Engineer: The target is SH3 domain-binding glutamic acid-rich-like protein from toothed whales, a small protein with a thioredoxin-like fold. The binder is a nanobody of 117 residues. Both chains are numbered sequentially, so the nanobody numbers follow no antibody scheme.

Target sequence: MVIRVFIASSSGFVAIKKKQQDVVRFLEANKIEFEEVDITMSEEQRQWMYKNIPLEKKPAQGNPLPPQIFNGNRYCGDYDSFFESKESNTVFSFLGLKSQLASKAEP

Starting nanobody: QVQLVESGGGLVQSGDSLRLSCTASGRTLSGQPVGWYRQAPGKRRELVADIYSSGSTNYADSVKGRFTISRDNTKDTVYLQMNSLKPEDTAVYYCNALFLVDFKEYWGKGTQVTVSS

Structure prediction before any mutation:
């Protein structure tokens, strides 16, 4: 299964762009395999994202904001959940990954 | 059909206050990210302030402490309160909203704010 980060590439909203970058940069730095899904480029992927976020995780008003993080079809969380997982050193569990050892460099 | 409309611009003196309003027709503005931008002649359009459904706000350094962005969901309106206006604040002010149902950004036509010394 692969980590999927749903993003909006064309947003003029700086806070959205910054949060998306923080997620992507973290995954890259830890050599975690992932793919970006740009919801501004695909209505199908945008609708999939909205349908597959659990109802209790959706905001009371409006629609969920990117970034949204999945492992395969399993919802991991939004930026706030991701940030909290980093602060509590539980980010691999948040992503549904077994170990941080995958990021070790080998000669 | 979505239309964003700014209002409240005008000609004022240095030190005065103005309150800009942004409304939408065709869709509900509540729950959507909304921002105020401005563009002075010969300059790039710049973010002034934005507000999210969470109540989180961001401000450009040049306006912190003087401008306040706020939202009234019962009136479906976003405001920019501009206090202690300076000639440097002279610009066309634009409302921008991101509608998450189709992930499209819309811009208003802008409202002119002119601050005389």
């Amino acid at each position: 299964m692969v980590i999927r980060v749903f993003i909006a590439s064309s947003s003029g909203f700086v806070a959205i762009k910054k949060k998306q970058q923080d997620v992507v940069r973290f995954l890259e730095a830890n050599k975690i395999e992932f793919e970006e899904v740009d919801i501004t480029m695909s209505e199908e992927q945008r609708q999939w994202m909205y349908k597959n976020i659990p109802l209790e995780k959706k905001p009371a008003q409006g629609n969920p904001l990117p970034p949204q993080i999945f492992n395969g079809n399993r919802y991991c969380g939004d930026y706030d959940s991701f940030f909290e997982s980093k602060e509590s050193n539980t980010v691999f569990s948040f992503l549904g990954l077994k170990s941080q050892l995958a990021s070790k460099a080998e000669p | 059909q979505v239309q964003l409309v700014e209002s409240g611009g005008g000609l004022v003196q240095s030190g005065d206050s103005l309150r800009l309003s942004c409304t939408a027709s065709g869709r509900t503005l509540s729950g959507q990210p909304v921002g105020w931008y401005r563009q002075a002649p010969g300059k790039r359009r710049e973010l002034v302030a934005d507000i999210y459904s969470s109540g989180s706000t961001n401000y450009a350094d040049s306006v912190k402490g003087r401008f306040t962005i706020s939202r009234d969901n019962t009136k479906d309106t976003v405001y920019l309160q501009m206090n202690s206006l300076k000639p440097e604040d002279t610009a066309v002010y634009y409302c921008n909203a991101l509608f998450l149902v189709d992930f499209k950004e819309y811009w208003g036509k802008g409202t002119q704010v002119t601050v005389s010394s």

Where does the nanobody sit?

Analyst: In the model, it covers a patch built from several target loops, with F13 at the center and S11, G12, Q61, N63, L65 and P66 around it. Helix residues A15, I16, R46 and Y50 line the edges. Everything here is computed: each structure is a model, and each outcome sums up how a structure predictor sees the interface, not a lab measurement.

On the nanobody side, P33, D50, Y52, N96, L98 and E105 all contact F13. The side chains of Y37 and E105 hydrogen-bond to the backbone of G12. L100 rests against N63 and L65, while F103 reaches A8, I39, R46 and P66. The backbones of L100 and V101 hydrogen-bond to Y50 and R46.

Engineer: Take V101→A + D102→E, two neighbors in CDR3 beside the target's R46. What happens?

Analyst: This double mutant scores far above the starting design and becomes the current lead. A101 keeps the backbone hydrogen bond to R46, and E102, like D102 before it, makes only slight contact with that residue. Elsewhere, F103 gains contact with T40, and Y52 loses a hydrogen bond to the backbone of A15. These small changes don't account for so large a gain, and the pair can't be split into separate credits.

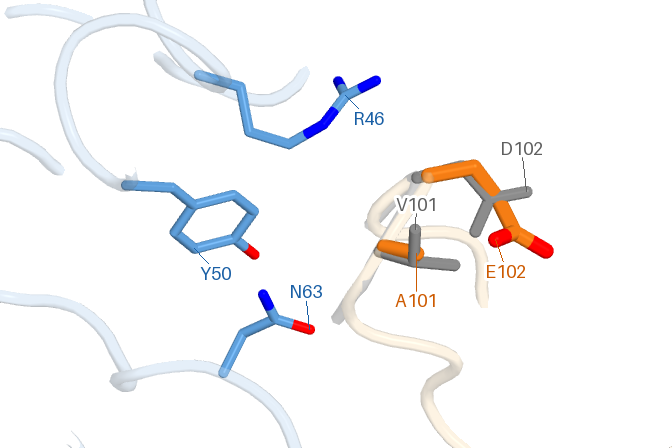
V101→A + D102→E near target residues R46, Y50 and N63, with old side chains in gray, new ones in orange and the target's in blue. Throughout, dashed lines are the polar contacts of just the one model drawn; some don't hold up in repeat predictions, and the text doesn't count them.

Engineer: E102 now sits next to R46. What does E102→M do?

Analyst: It scores far below the current lead, so E102 stays. The model can't settle on a position for M102. Methionine is similar in length to glutamate but carries no charge, so losing a negative charge near the positive R46 may be the problem. That is an inference, since E102 touches R46 only lightly.

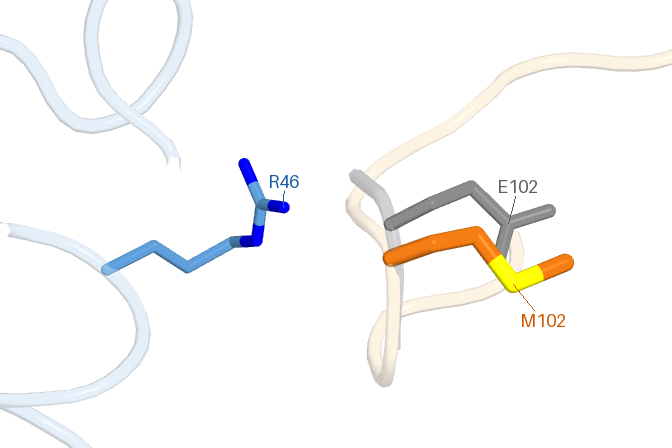
E102→M, shown with target residue R46.

Engineer: L100, also in CDR3, lies against N63 and L65 of the target. How does L100→R fare?

Analyst: Far below the current lead, and L100 is kept. The leucine packs on N63 and L65 while its backbone hydrogen-bonds to Y50; with arginine, no reliable placement emerges. A likely reason is that a long, charged side chain is a poor replacement for a greasy one against L65.

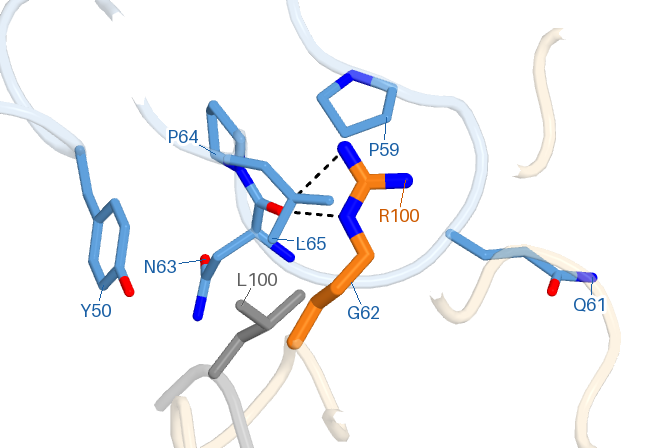
L100→R, shown with target residues Y50, P59, Q61, G62, N63, P64 and L65.

Engineer: In CDR2, Y52 covers F13, A15 and I16, and the target's K19 is not far off. What about Y52→D?

Analyst: This mutant scores below the current lead, so Y52 remains. D52 does form a salt bridge with K19 and touches L65, but the contacts with F13, A15 and I16 disappear. Nearby, P33 picks up I16, D50 hydrogen-bonds to the backbone of V14, and S54 hydrogen-bonds to K19, while E105 loses F13. The new polar contacts apparently don't make up for a large aromatic ring on a mostly nonpolar surface.

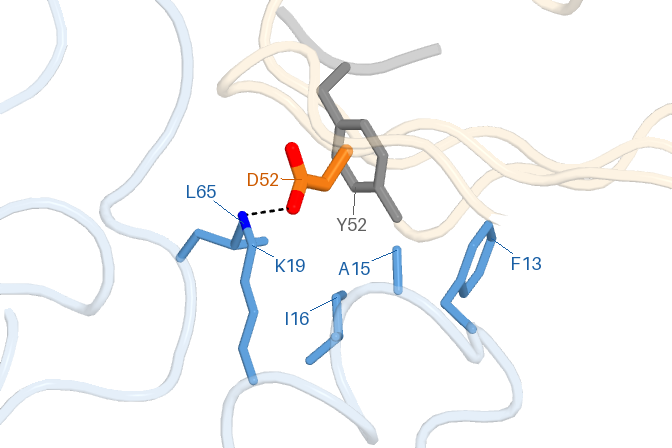
Y52→D, shown with target residues F13, A15, I16, K19 and L65.

Engineer: A97 is a small CDR3 residue at the margin of F13. Does A97→Y change anything?

Analyst: Very little: it scores level with the current lead, which keeps A97. Y97 grazes F13 just as the alanine did, and F103 loses its contact with R46. The added ring probably finds little new target surface to cover.

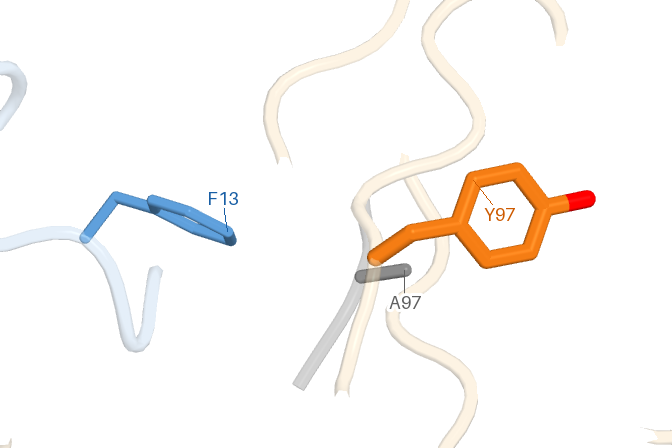
A97→Y, shown with target residue F13.

Engineer: G35 is at the end of CDR1, also close to F13. And G35→Y?

Analyst: That one lands far below the current lead, and the glycine stays. G35 has only a slight contact with F13, and the model finds no dependable position for Y35. Size is the probable cause, as a bulky ring replaces a residue with no side chain.

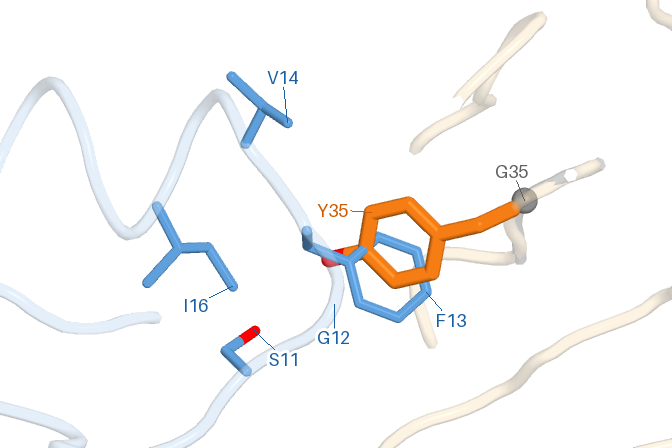
G35→Y, with the variant laid onto the earlier design's pose, near target residues S11, G12, F13, V14 and I16.

Engineer: Back to position 52, this time with the opposite charge: Y52→R?

Analyst: R52 scores far below the current lead, so the tyrosine holds its place. The packing on F13, A15 and I16 is no longer predicted with any confidence. Like aspartate, arginine gives up the aromatic ring for a charge, and here the charge has the same sign as the nearby K19, which may be why it fares worse than aspartate.

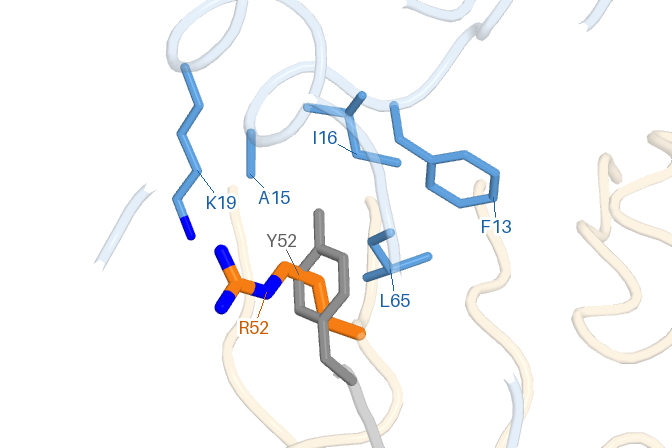
Y52→R, shown with target residues F13, A15, I16, K19 and L65.

Engineer: L98 is a CDR3 residue resting on F13. What if it becomes proline, L98→P?

Analyst: The result is far below the current lead, and L98 stays. Leucine's contact with F13 has no trustworthy counterpart in the mutant. Proline is also nonpolar, but it is smaller and more rigid, so it may fill the space against F13 less well.

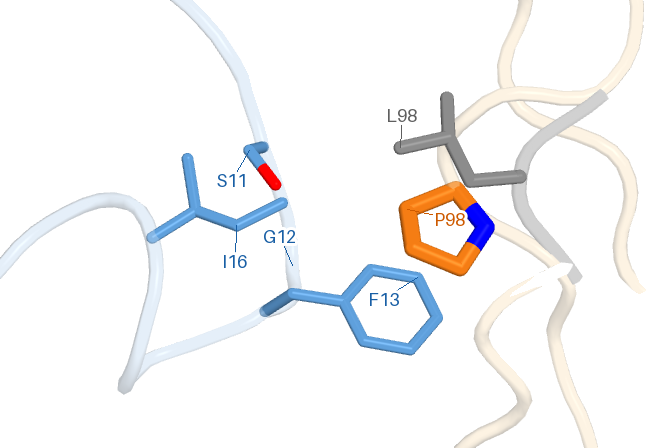
L98→P, with the variant laid onto the earlier design's pose, near target residues S11, G12, F13 and I16.

Engineer: D50 in CDR2 is an acid lying against the aromatic F13. Does D50→V suit that spot better?

Analyst: No, it scores far below the current lead, and D50 is retained. V50 has no position the model trusts. Valine removes both charge and polarity, which may matter here, but the lead shows only packing between D50 and F13, so the contacts don't explain the size of the drop.

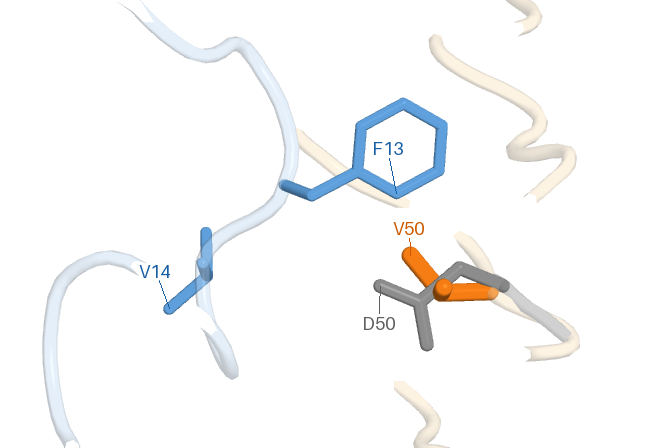
D50→V, with the variant laid onto the earlier design's pose, near target residues F13 and V14.

Engineer: S30 in CDR1 hydrogen-bonds to Q61 on the target. What does S30→I do?

Analyst: It scores above the current lead and takes its place. The hydrogen bond to Q61 is gone, and I30 packs against the same residue instead. The larger nonpolar side chain probably covers more of Q61 than serine could, enough to offset the lost bond.

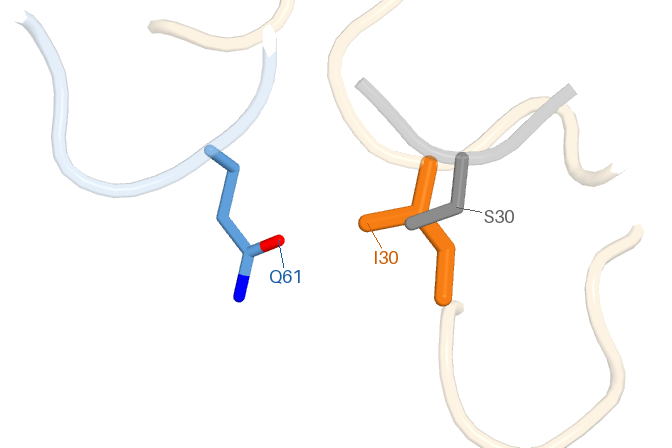
S30→I, shown with target residue Q61.

Engineer: With I30 in place, look at N96 in CDR3, which lies on F13. How does N96→F do?

Analyst: This mutant also scores above the current lead, so F96 is carried forward. F96 still packs on F13 and adds G12, and E105 gains contact with S11. A large nonpolar ring is a more natural neighbor for F13 than a polar asparagine, which may explain the gain.

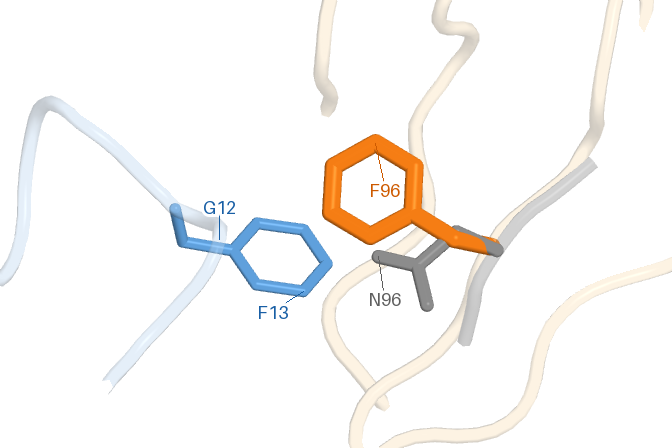
N96→F, shown with target residues G12 and F13.

Engineer: L98 again, now with a polar side chain: L98→N?

Analyst: Far below the current lead, so leucine stays. The packing on F13 gives way to an arrangement the model can't resolve. Asparagine is polar as well as slightly smaller in reach, and that polarity is a plausible handicap beside an aromatic ring.

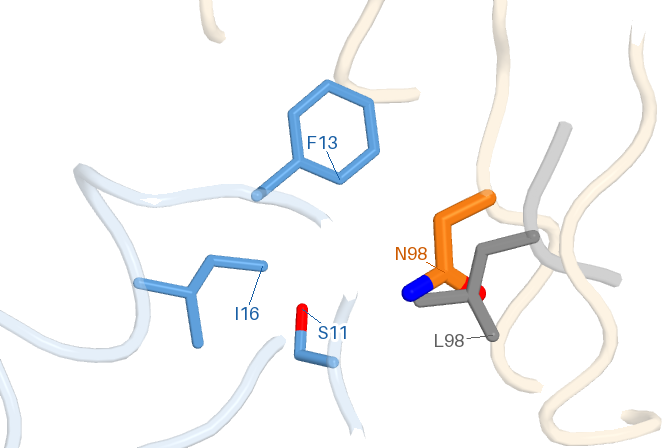
L98→N, shown with target residues S11, F13 and I16.

Engineer: Position 96 now holds phenylalanine. What if it becomes leucine, F96→L?

Analyst: It scores above the current lead, and L96 is carried forward. L96 packs on G12 and F13 just as F96 did, while F103 loses R46. The contacts don't show why leucine does better, though it suggests that a nonpolar side chain matters here more than an aromatic one.

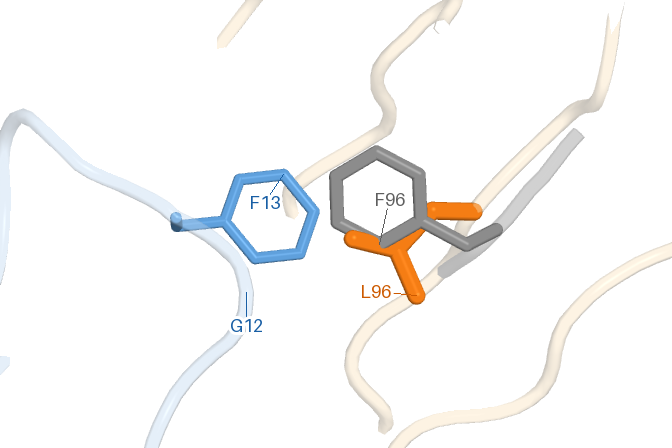
F96→L, shown with target residues G12 and F13.

Engineer: And an aromatic at position 98, L98→Y?

Analyst: It falls far below the current lead, and L98 stays again. Y98 gets no confident placement against F13. Tyrosine is bulkier than leucine and carries a hydroxyl group, so it may simply be too large for this spot.

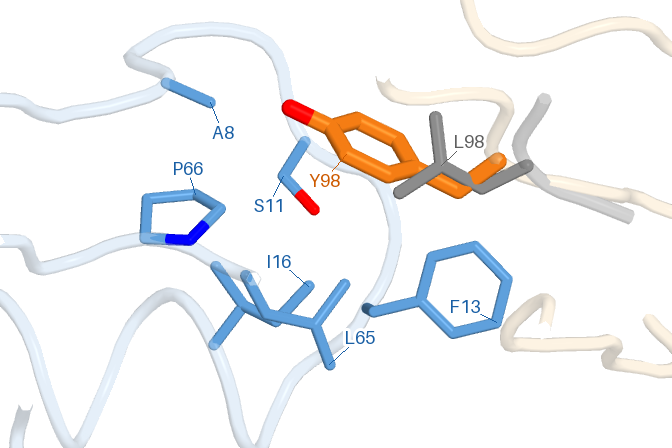
L98→Y, shown with target residues A8, S11, F13, I16, L65 and P66.

Engineer: P33 in CDR1 is another residue that touches F13. What about P33→Q?

Analyst: Q33 puts the mutant far below the current lead, which keeps proline. The contact with F13 is not reliably replaced. Glutamine is longer, more flexible and polar, and polarity is the likeliest objection next to F13.

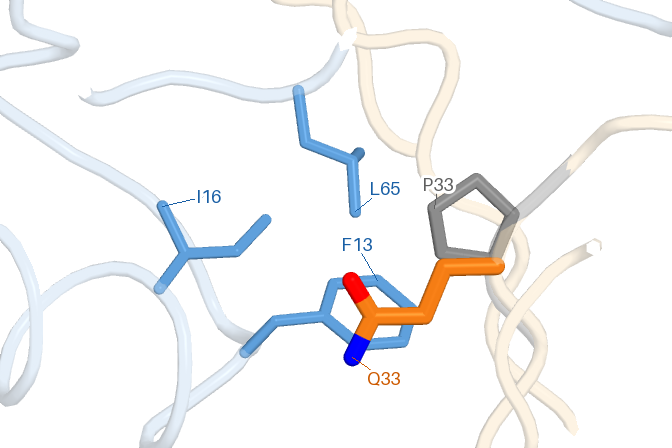
P33→Q, with the variant laid onto the earlier design's pose, near target residues F13, I16 and L65.

Engineer: Now two at once: G31→A + F103→H. G31 in CDR1 skims Q61, G62 and N63, and F103 in CDR3 packs on A8, I39, T40 and P66.

Analyst: Together they score far below the current lead, and neither is kept. Neither new side chain is placed with confidence. Histidine is more polar than phenylalanine and may suit that greasy pocket poorly, but the two substitutions were not separated, so the blame can't be assigned.

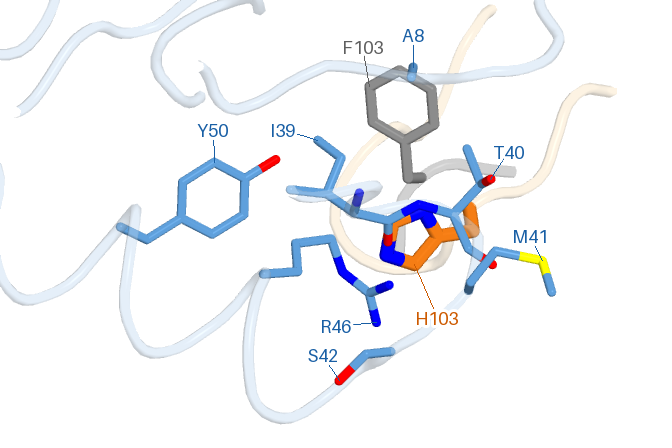
F103→H from the double mutant, laid onto the earlier design's pose, near target residues A8, I39, T40, M41, S42, R46 and Y50.

Engineer: E105 in CDR3 hydrogen-bonds to S11 and to the backbone of G12, and packs on S11 and F13. What does E105→I do?

Analyst: It scores far below the current lead, so E105 stays. I105 still packs on S11, but both hydrogen bonds and the F13 contact are lost, and F103's new contact with S11 doesn't compensate. Isoleucine's side chain can't form hydrogen bonds, which is the likely reason.

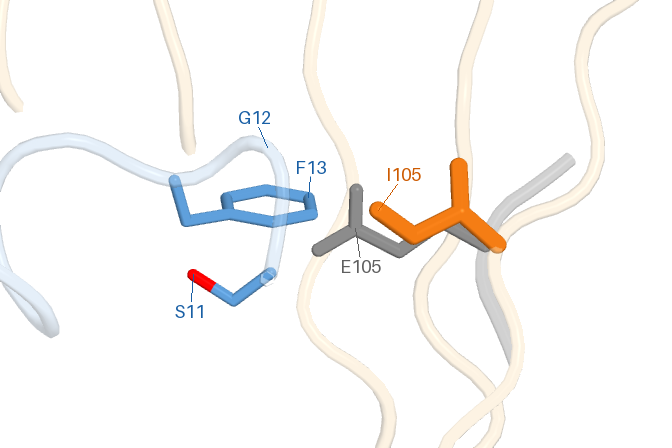
E105→I, shown with target residues S11, G12 and F13.

Engineer: Which design stands as the overall best?

Analyst: The one with S30→I, N96→L, V101→A and D102→E relative to the start. It scores far above the starting design, and its interface is predicted with confidence.

Final nanobody: QVQLVESGGGLVQSGDSLRLSCTASGRTLIGQPVGWYRQAPGKRRELVADIYSSGSTNYADSVKGRFTISRDNTKDTVYLQMNSLKPEDTAVYYCLALFLAEFKEYWGKGTQVTVSS

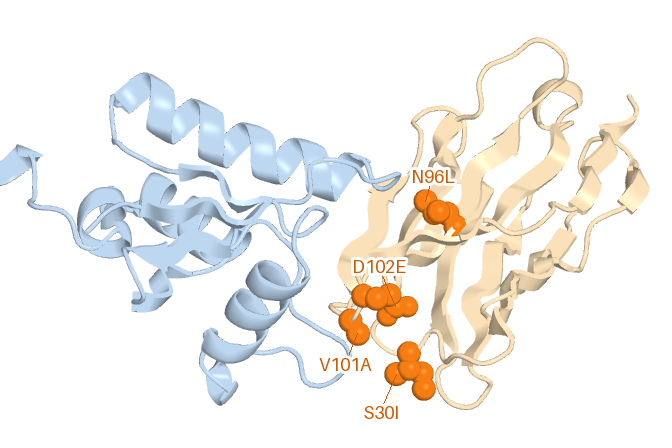
The whole final complex, with the target in pale blue, the binder in pale orange and the side chains that differ from the start as orange spheres.

Engineer: So what does this target want from a binder?

Analyst: The predictions favor a snug, mostly nonpolar cover over F13, with a few polar side chains in set places. Position 98 wants leucine: proline, asparagine and tyrosine all fall far below it. Position 96 is more forgiving but prefers nonpolar, with phenylalanine above asparagine and leucine above both. P33 and L100 should stay nonpolar, judging by one polar or charged swap at each. Y52 should keep its broad ring, since either charge costs score, even when it gains a salt bridge with K19. At position 30, isoleucine against Q61 beats serine's hydrogen bond.

Not every acid should be traded for grease. E105 appears to earn its place through hydrogen bonds to S11 and the G12 backbone. D50 and E102 also resist nonpolar replacements, though their contacts explain less. G35 should stay small, while position 97 tolerates tyrosine without benefit.

Some questions stay open. The gain from V101→A + D102→E belongs to the pair, and the loss from G31→A + F103→H can't be pinned on either change. Y37's hydrogen bond to the G12 backbone was never tested by substitution. Whether any of these designs really binds is unknown.